Substitutions in a minibinder against a Bacillus coahuilensis glycosyl transferase family 1 domain-containing protein

Target sequence: MFSTTFLEGLYDNVTGYSGSLTFSTLALRASTCQSKSLYVYLQNDQDFLEAITKGAIAVVVNKKMNLPSFVPTLFPVFYVEDTVQFIRQFLAKLKEEDTTKWEKILEMIEKELTSPFPINTSFLVKLESYKKSIEK

Starting minibinder sequence: DKLLEEYNIQLIEAYIEGGVIDKAKIMSMLESIVRDNLSEKDARKLMNKLEKAYEKILEEHRRKNN

Backbone model:
């Protein structure tokens, strides 16, 4: 679990509910969202409504994205310059603060690298580069 | 707090719009958020309000779609 306080410094702007939230995990697909997931939108076949109904409580998006009108106005949206860079920075911060959670999130990302249904080729290449950098 | 209540009300609206209408499931999902942010007493108070809001929102949804 990690909180909205943990995300400070990792995003440019946030809209929606301004109070503290506690996230159970990070999700890279709407279909893998769970109760209290932080959903990272990576621009493949995305369904924001599915993410929300699966239990996502906030989303991370590229700051150039226009959200669908059905997204609740109080649903927290974390705007970043680059979602892959957000994931890399998130992992670096998590490794310093909680190695056990870092290992769990890294395993989830590794499953996406080997998935028959890849979420984004450019994303996979950048994440594979990150994985190689931590092997030292 | 009032902002946490409004956020959860909007989640109820999204769940119902997305076809998740089961009361027990919706309340369980909201309770997880609410209990992490409030004392047990305050969480119970908010959950009662959210249950009432759920019933109003579901009734309105059924009226609009019938």
């Amino acid at each position: 679990m990690f909180s909205t306080t943990f995300l400070e410094g990792l995003y440019d702007n946030v809209t929606g509910y301004s109070g503290s939230l506690t996230f159970s995990t990070l999700a890279l697909r709407a279909s893998t969202c769970q109760s209290k997931s932080l959903y990272v939108y990576l621009q493949n076949d995305q369904d924001f409504l599915e993410a929300i109904t699966k239990g996502a409580i906030a989303v991370v998006v590229n700051k150039k994205m226009n959200l669908p009108s059905f997204v609740p106005t109080l649903f927290p949206v974390f705007y970043v310059e680059d979602t892959v860079q957000f994931i890399r920075q998130f992992l670096a911060k998590l490794k310093e603060e909680d190695t056990t959670k870092w290992e769990k999130i890294l395993e989830m990302i590794e499953k996406e690298l080997t998935s028959p249904f890849p979420i984004n080729t450019s994303f996979l290449v950048k994440l594979e580069s990150y994985k190689k950098s931590i092997e030292k | 707090d009032k902002l946490l209540e409004e956020y959860n009300i909007q989640l109820i609206e999204a769940y119902i719009e997305g076809g998740v209408i089961d009361k027990a499931k919706i309340m369980s999902m909201l309770e997880s958020i609410v209990r992490d942010n409030l004392s047990e007493k305050d969480a119970r108070k908010l959950m009662n309000k959210l249950e009432k809001a759920y019933e109003k929102i579901l009734e309105e949804h059924r009226r609009k779609n019938n």

All structures and changes in binding described here are computed predictions, and none has been checked by measurement.

1. The first mutant carries L11→F in helix 1 of the binder, where leucine rests against target F75. Taken on its own, this substitution is predicted to disfavor binding strongly. The phenylalanine keeps the contact with target F75 and also reaches target I52, A56 and I57, while binder N37 picks up target S20. However, binder Y7 loses target F75 and binder I33 loses target I57. The larger ring probably crowds its neighbors off a shared hydrophobic patch. The starting design remains the parent sequence, on which the next mutant is built.

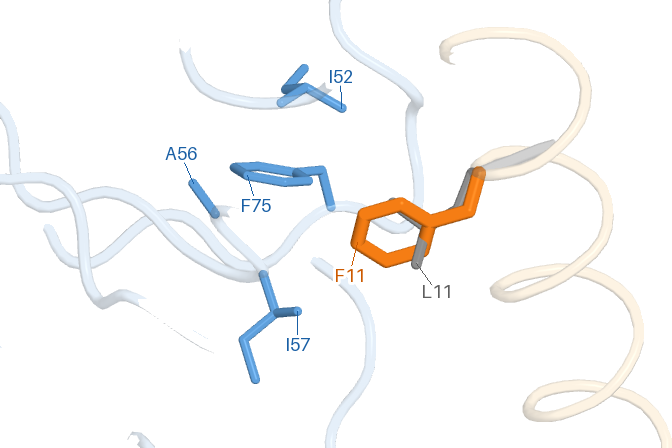
Binder L11→F with target I52, A56, I57 and F75, showing the old side chain in gray, the new one in orange and the target residues in blue. In every panel, a dashed line is a polar contact in that particular model; the text goes by what most predictions agree on, which may be fewer bonds.

2. This mutant combines Y7→L and G18→V in helix 1 with I33→N in helix 2. Binder Y7 lies against target Y17, L74, F75 and P76 and hydrogen-bonds to the backbone of target I57. Binder G18 grazes target L49 and T53, and binder I33 leans on target I57. Here the substitutions sharply lower predicted binding. The binder cannot be placed reliably on the target, so there are no new contacts to interpret. Removing the tyrosine and putting a polar amide beside target I57 could both be costly, but no single substitution can be blamed. None is kept.

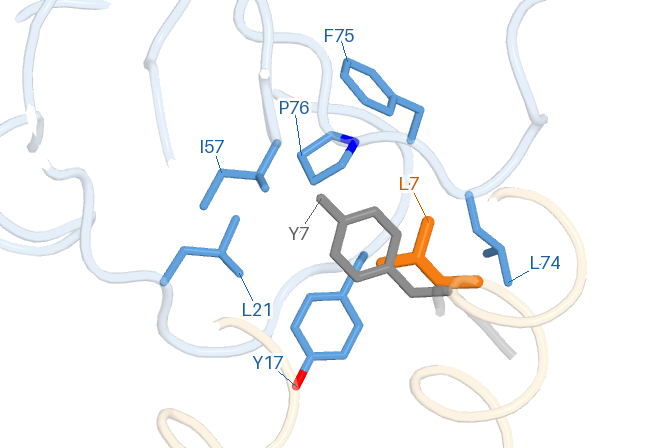
Binder Y7→L with target Y17, L21, I57, L74, F75 and P76.

3. I33→L moves the branch point of the helix 2 side chain that meets target I57. The predicted effect on binding is essentially nil. The leucine makes only glancing contact with target L21, K36 and I57, which suggests that a close fit to I57 is not essential while this position stays hydrophobic. The parent sequence keeps isoleucine.

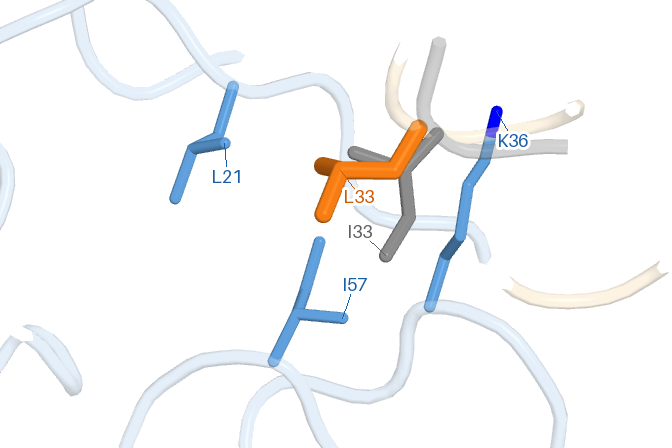
Binder I33→L with target L21, K36 and I57.

4. Q10→L replaces a helix 1 glutamine that lies on target P72 and L74. It also hydrogen-bonds to the backbone of target T73 and L74 and to the T73 side chain. The binder bearing Q10→L is predicted to stick to the target far less well than the parent sequence. Leucine still touches target P72 and L74, and binder N37 gains target S20, but the glutamine's hydrogen bonds are gone. The likely problem is that leucine covers polar groups of the target loop without offering them a partner. Glutamine stays.

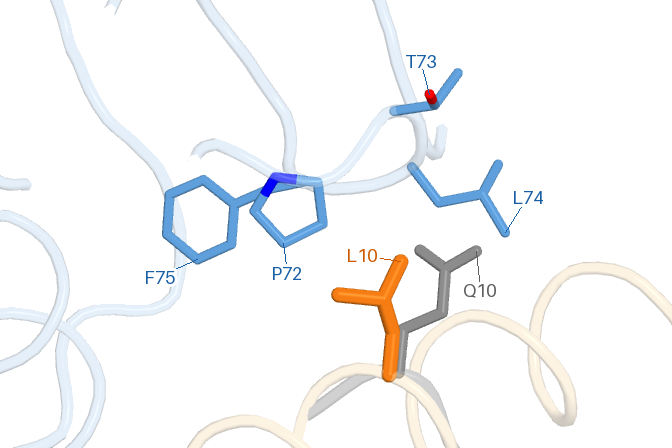
Binder Q10→L with target P72, T73, L74 and F75.

5. M29→Y changes a helix 2 methionine that only skims target I52, T53, K54 and G55. The variant shows improved predicted binding. The tyrosine settles against target S35, K54 and G55 and hydrogen-bonds to the K54 backbone. Glycine leaves the main chain accessible, so a flat ring with a polar tip plausibly suits this surface better than a flexible methionine. M29→Y becomes part of the parent sequence.

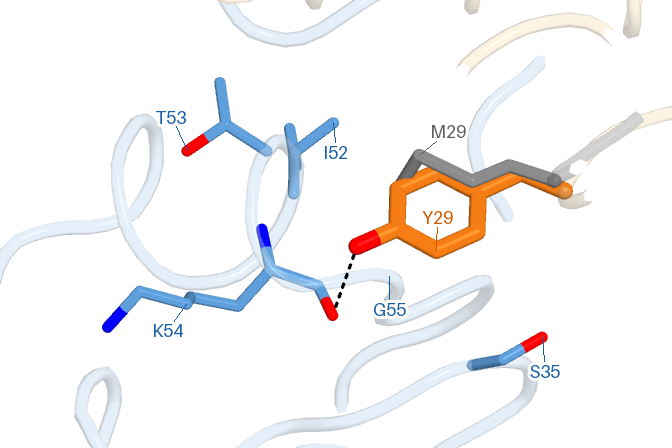
Binder M29→Y with target S35, I52, T53, K54 and G55.

6. K45→R exchanges one positive side chain for another in helix 3, where the lysine has no lasting contact with the target. The substitution probably makes no difference to modelled binding. Arginine does not engage the target either, as might be expected of a conservative change outside the interface. The parent sequence is unchanged.

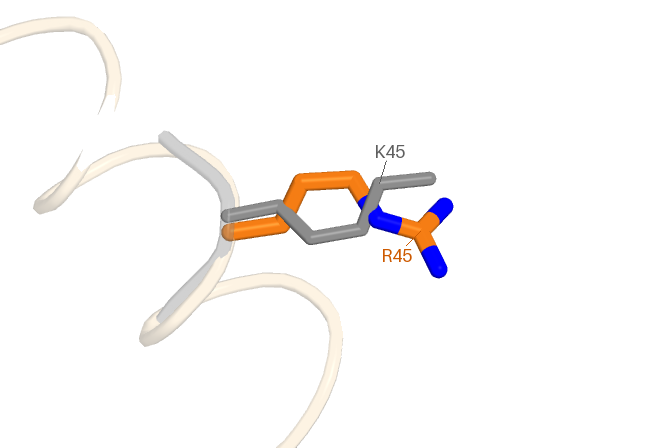
Binder K45→R, with no target residue near enough to be drawn.

7. Y7→H, L11→M and I33→L are made together. Binder Y7 sits among target Y17, L74, F75 and P76 and bonds to the target I57 backbone, while binder L11 and I33 touch target F75 and I57, respectively. Taken as a set, the substitutions appear to disfavor predicted binding. Histidine keeps target Y17 and L74 and bonds to the L74 backbone, but gives up F75, P76 and the bond to I57. Methionine still meets target F75, and the new leucine shifts to target L21. Binder Y29 stops resting on target K54 and gains a bond to the target T53 backbone, and binder N37 now touches and bonds to target Y17. The shorter reach of histidine is a plausible cause, although this mutant does not isolate it. The set is dropped.

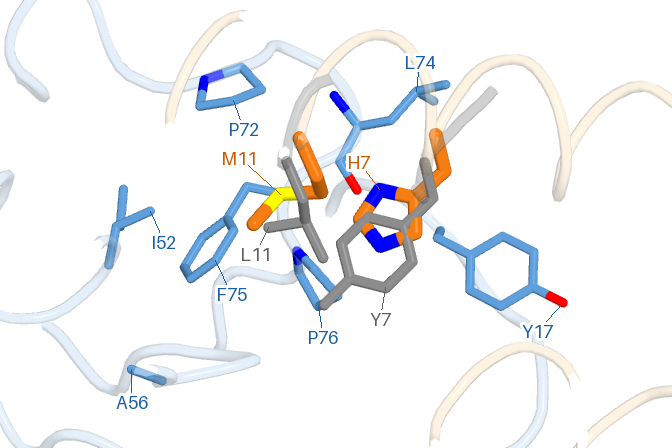
Binder Y7→H and L11→M with target Y17, I52, A56, P72, L74, F75 and P76.

8. A14→L enlarges a helix 1 alanine that lightly brushes target L49, I52, T53 and P72. Here the substitution greatly lowers predicted binding. Leucine presses on target L49, I52 and P72. Farther away, binder D36 gains a hydrogen bond to the target T22 backbone and binder N37 gains one to target Y17, while binder S32 loses its bond to target K36. These contacts do not by themselves explain so large a loss. Perhaps alanine lets the helix sit close to the target, and extra bulk shifts the whole binder. The parent sequence keeps A14.

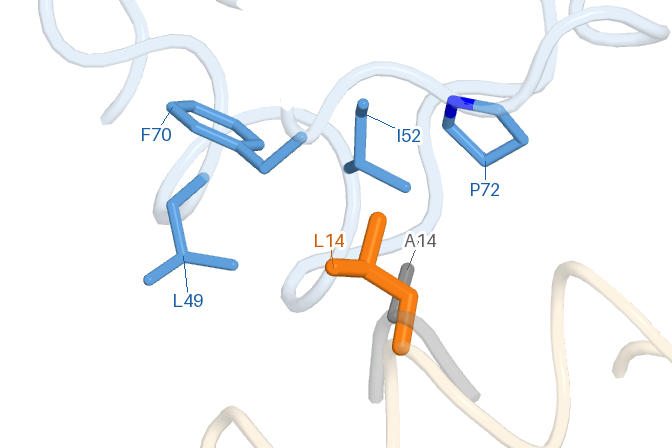
Binder A14→L with target L49, I52, F70 and P72.

9. E17→K reverses the charge of a helix 1 residue that just reaches target L49. For binding to the target, the prediction is no real effect. The lysine lies against target F70, but neither this contact nor the sign of the charge seems to count for much at the edge of the interface. The substitution is not carried forward.

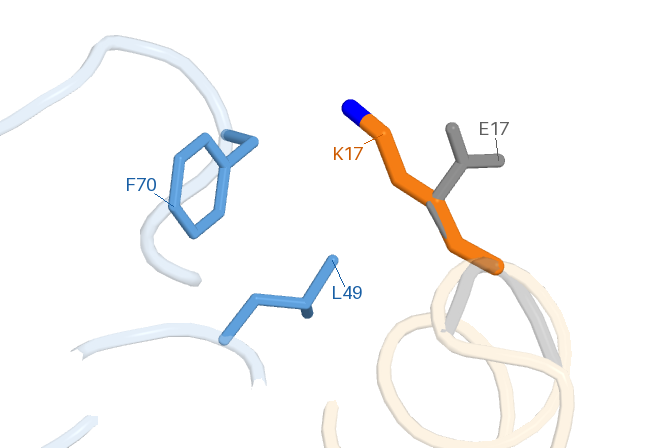
Binder E17→K with target L49 and F70.

10. This mutant carries A14→D, E17→F and Y29→H. Binder A14 is in light contact with target L49, I52, T53 and P72, and binder E17 with target L49. Binder Y29 covers target S35, K54 and G55 and bonds to the K54 backbone. The binder bearing all three is expected to hold the target less well than the parent sequence. Aspartate meets target P72 and phenylalanine meets target L49. Histidine keeps target S35 and G55 and bonds to S35, but loses K54. Binder S32, D36 and N37 form new hydrogen bonds with target K36, T22 and Y17, respectively. Either a charge in the largely nonpolar surroundings of position 14 or the loss of the tyrosine could be responsible, and their effects cannot be separated. The parent sequence stands.

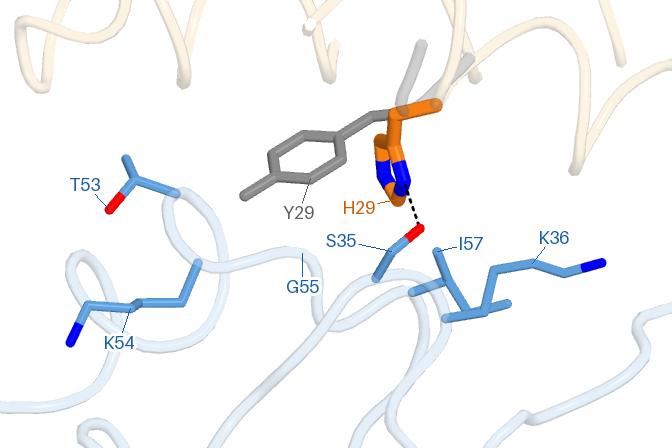
Binder Y29→H with target S35, K36, T53, K54, G55 and I57.

11. E6→R, E17→K and G18→A all fall in helix 1. Binder E6 rests on target L74, binder E17 grazes target L49, and binder G18 grazes target L49 and T53. The variant shows essentially unchanged computed binding. Arginine keeps the contact with target L74, lysine finds no consistent partner, and the alanine methyl meets target L49. The contact at position 6 probably relies on the carbon stem of the side chain more than on its charge, though opposing effects could be cancelling. None of the three is adopted.

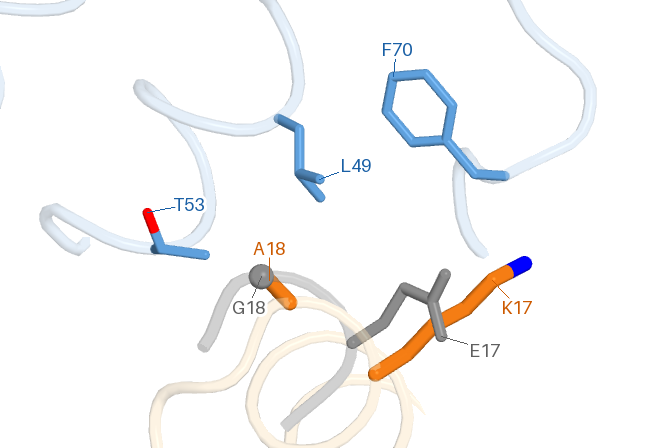
Binder G18→A and E17→K with target L49, T53 and F70.

12. Y7→M changes only the binder tyrosine that nestles among target Y17, L74, F75 and P76 and bonds to the target I57 backbone. According to the prediction, it probably impairs binding. Methionine retains target Y17, L74 and P76 but loses F75 and the hydrogen bond. Hydrophobic character alone therefore seems insufficient, with the ring, the hydroxyl or both contributing. The parent sequence retains Y7.

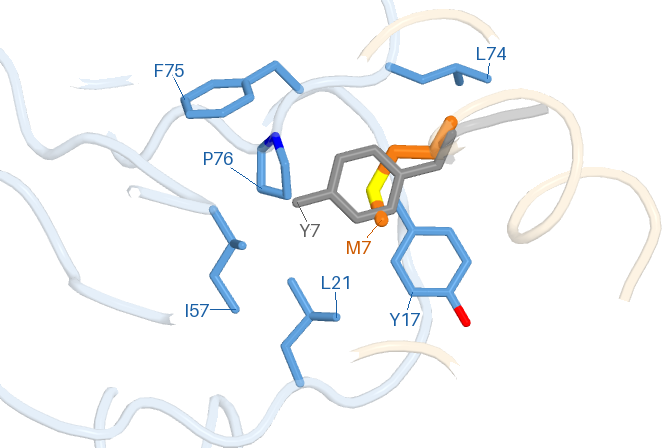
Binder Y7→M with target Y17, L21, I57, L74, F75 and P76.

13. Y7→W puts a larger aromatic ring in place of the same tyrosine, with its contacts to target Y17, L74, F75 and P76 and its bond to target I57. Taken on its own, the substitution is predicted to disfavor binding. Tryptophan spreads across target Y17, L21, I57, L74, F75 and P76, but makes no bond to the I57 backbone. Binder S32 now bonds to target K36 through its backbone instead of its side chain, and binder D36 and N37 gain bonds to target T22 and Y17. Methionine, tryptophan and histidine all lack the bond to target I57, which suggests that the placement of the tyrosine hydroxyl matters more than added surface. Tyrosine stays.

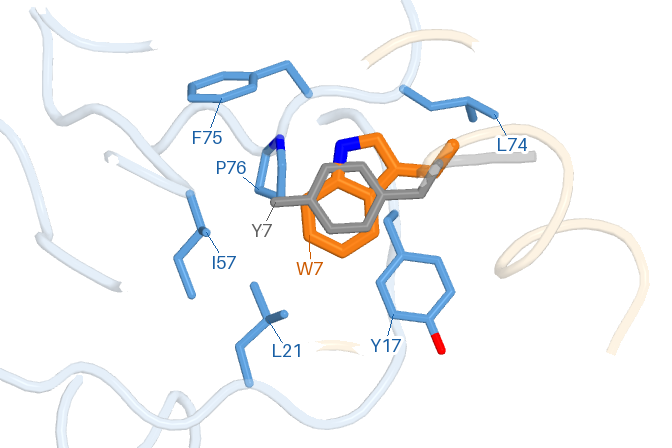
Binder Y7→W with target Y17, L21, I57, L74, F75 and P76.

14. This mutant joins L3→E in helix 1 with K45→R and E59→A in helix 3. Binder L3 touches target Y17 and L74, whereas binder K45 and E59 have no persistent target contact. Here the substitutions raise predicted binding. The new glutamate keeps both of leucine's contacts and adds target S18, hydrogen-bonding to its backbone and its side chain. Binder R45 and A59 stay clear of the target, and binder N37 loses a bond to the target S20 backbone. L3→E is the likeliest contributor, since its carbon stem can preserve packing while its carboxylate accepts hydrogen bonds. K45→R was neutral alone, but no mutant separates L3→E from E59→A, so the credit is uncertain. All three enter the parent sequence.

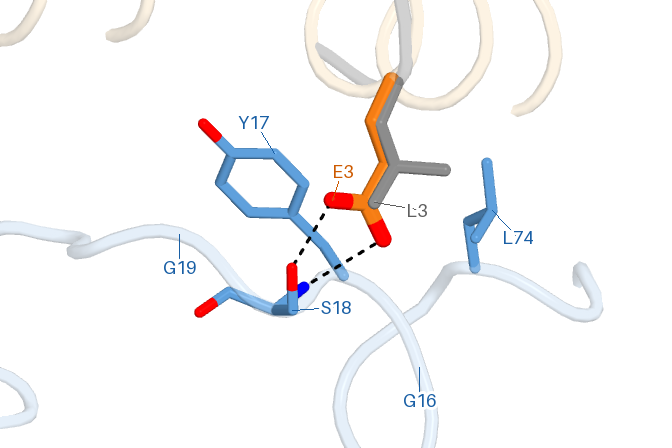
Binder L3→E with target G16, Y17, S18, G19 and L74.

15. H61→W alters a helix 3 histidine that has no regular partner on the target. The computed effect on binding is negligible. Tryptophan finds no partner either, presumably because the position lies too far from the interface for a larger ring to matter. The parent sequence keeps histidine.

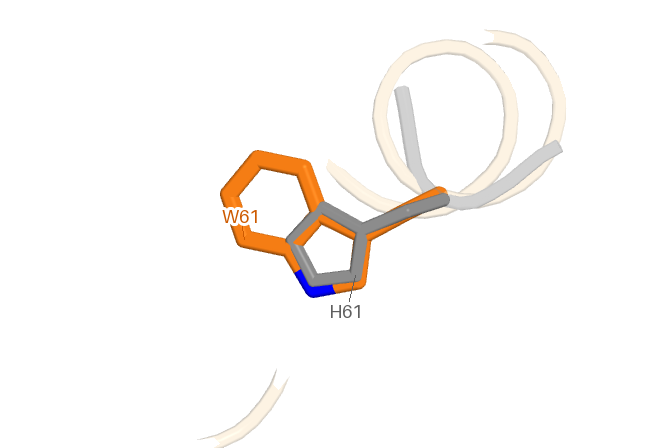
Binder H61→W, with no target residue near enough to be drawn.

16. E17→S shortens the helix 1 glutamate that brushes target L49 and removes its charge. The binder bearing E17→S is predicted to stick to the target about as well as the parent sequence. Serine makes no sustained contact, and binder N37 regains its bond to the target S20 backbone. Together with E17→K, this suggests that position 17 contributes little. The substitution is not kept.

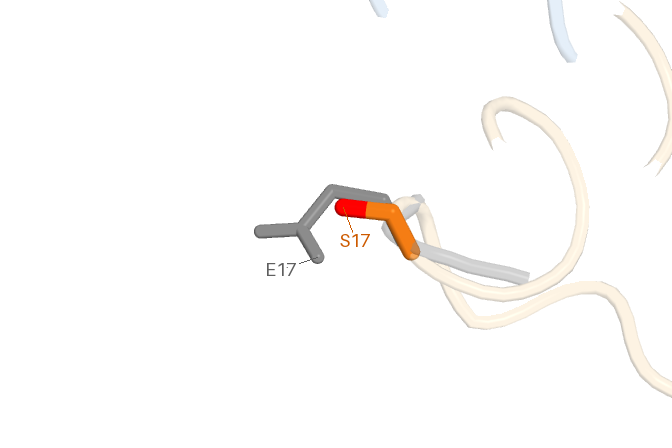
Binder E17→S, with no target residue near enough to be drawn.

The best design overall is mutant 14, which differs from the start by L3→E, M29→Y, K45→R and E59→A. It is predicted to bind better than the starting design, and its interface is modelled with confidence.

Final minibinder sequence: DKELEEYNIQLIEAYIEGGVIDKAKIMSYLESIVRDNLSEKDARRLMNKLEKAYEKILAEHRRKNN

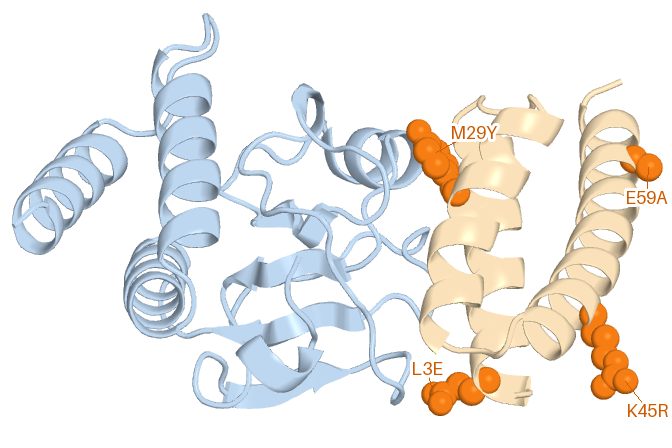
The whole final complex, with the target in pale blue, the binder in pale orange and the side chains that differ from the start as orange spheres.

Against this target, the predictions favor side chains that lie on its loops and also hydrogen-bond to their backbone. The best-supported examples are binder Y7, which bonds to target I57 from among Y17, L74, F75 and P76; binder Q10, which bonds to target T73 and L74; and binder Y29, which covers target G55 and bonds to K54. Binder E3 follows the same pattern at target S18, although its support comes from a combined mutant.

Around these, the predictions favor modest nonpolar residues: leucine at binder position 11, alanine at 14, and isoleucine or leucine at 33. The modelled interface also includes binder L4 on target Y17, binder Y15 on target I52 and T53, binder V20 on target T53, and binder S32 and D36 on target K36, the last through a salt bridge. These five positions were never varied, so their preferences are unknown. Binder positions 17, 45 and 61 tolerate the single substitutions tried.

The predictions argue against removing the hydrogen-bonding groups at binder positions 7 and 10 and against adding bulk at 11 or 14, even when the larger side chain touches more of the target.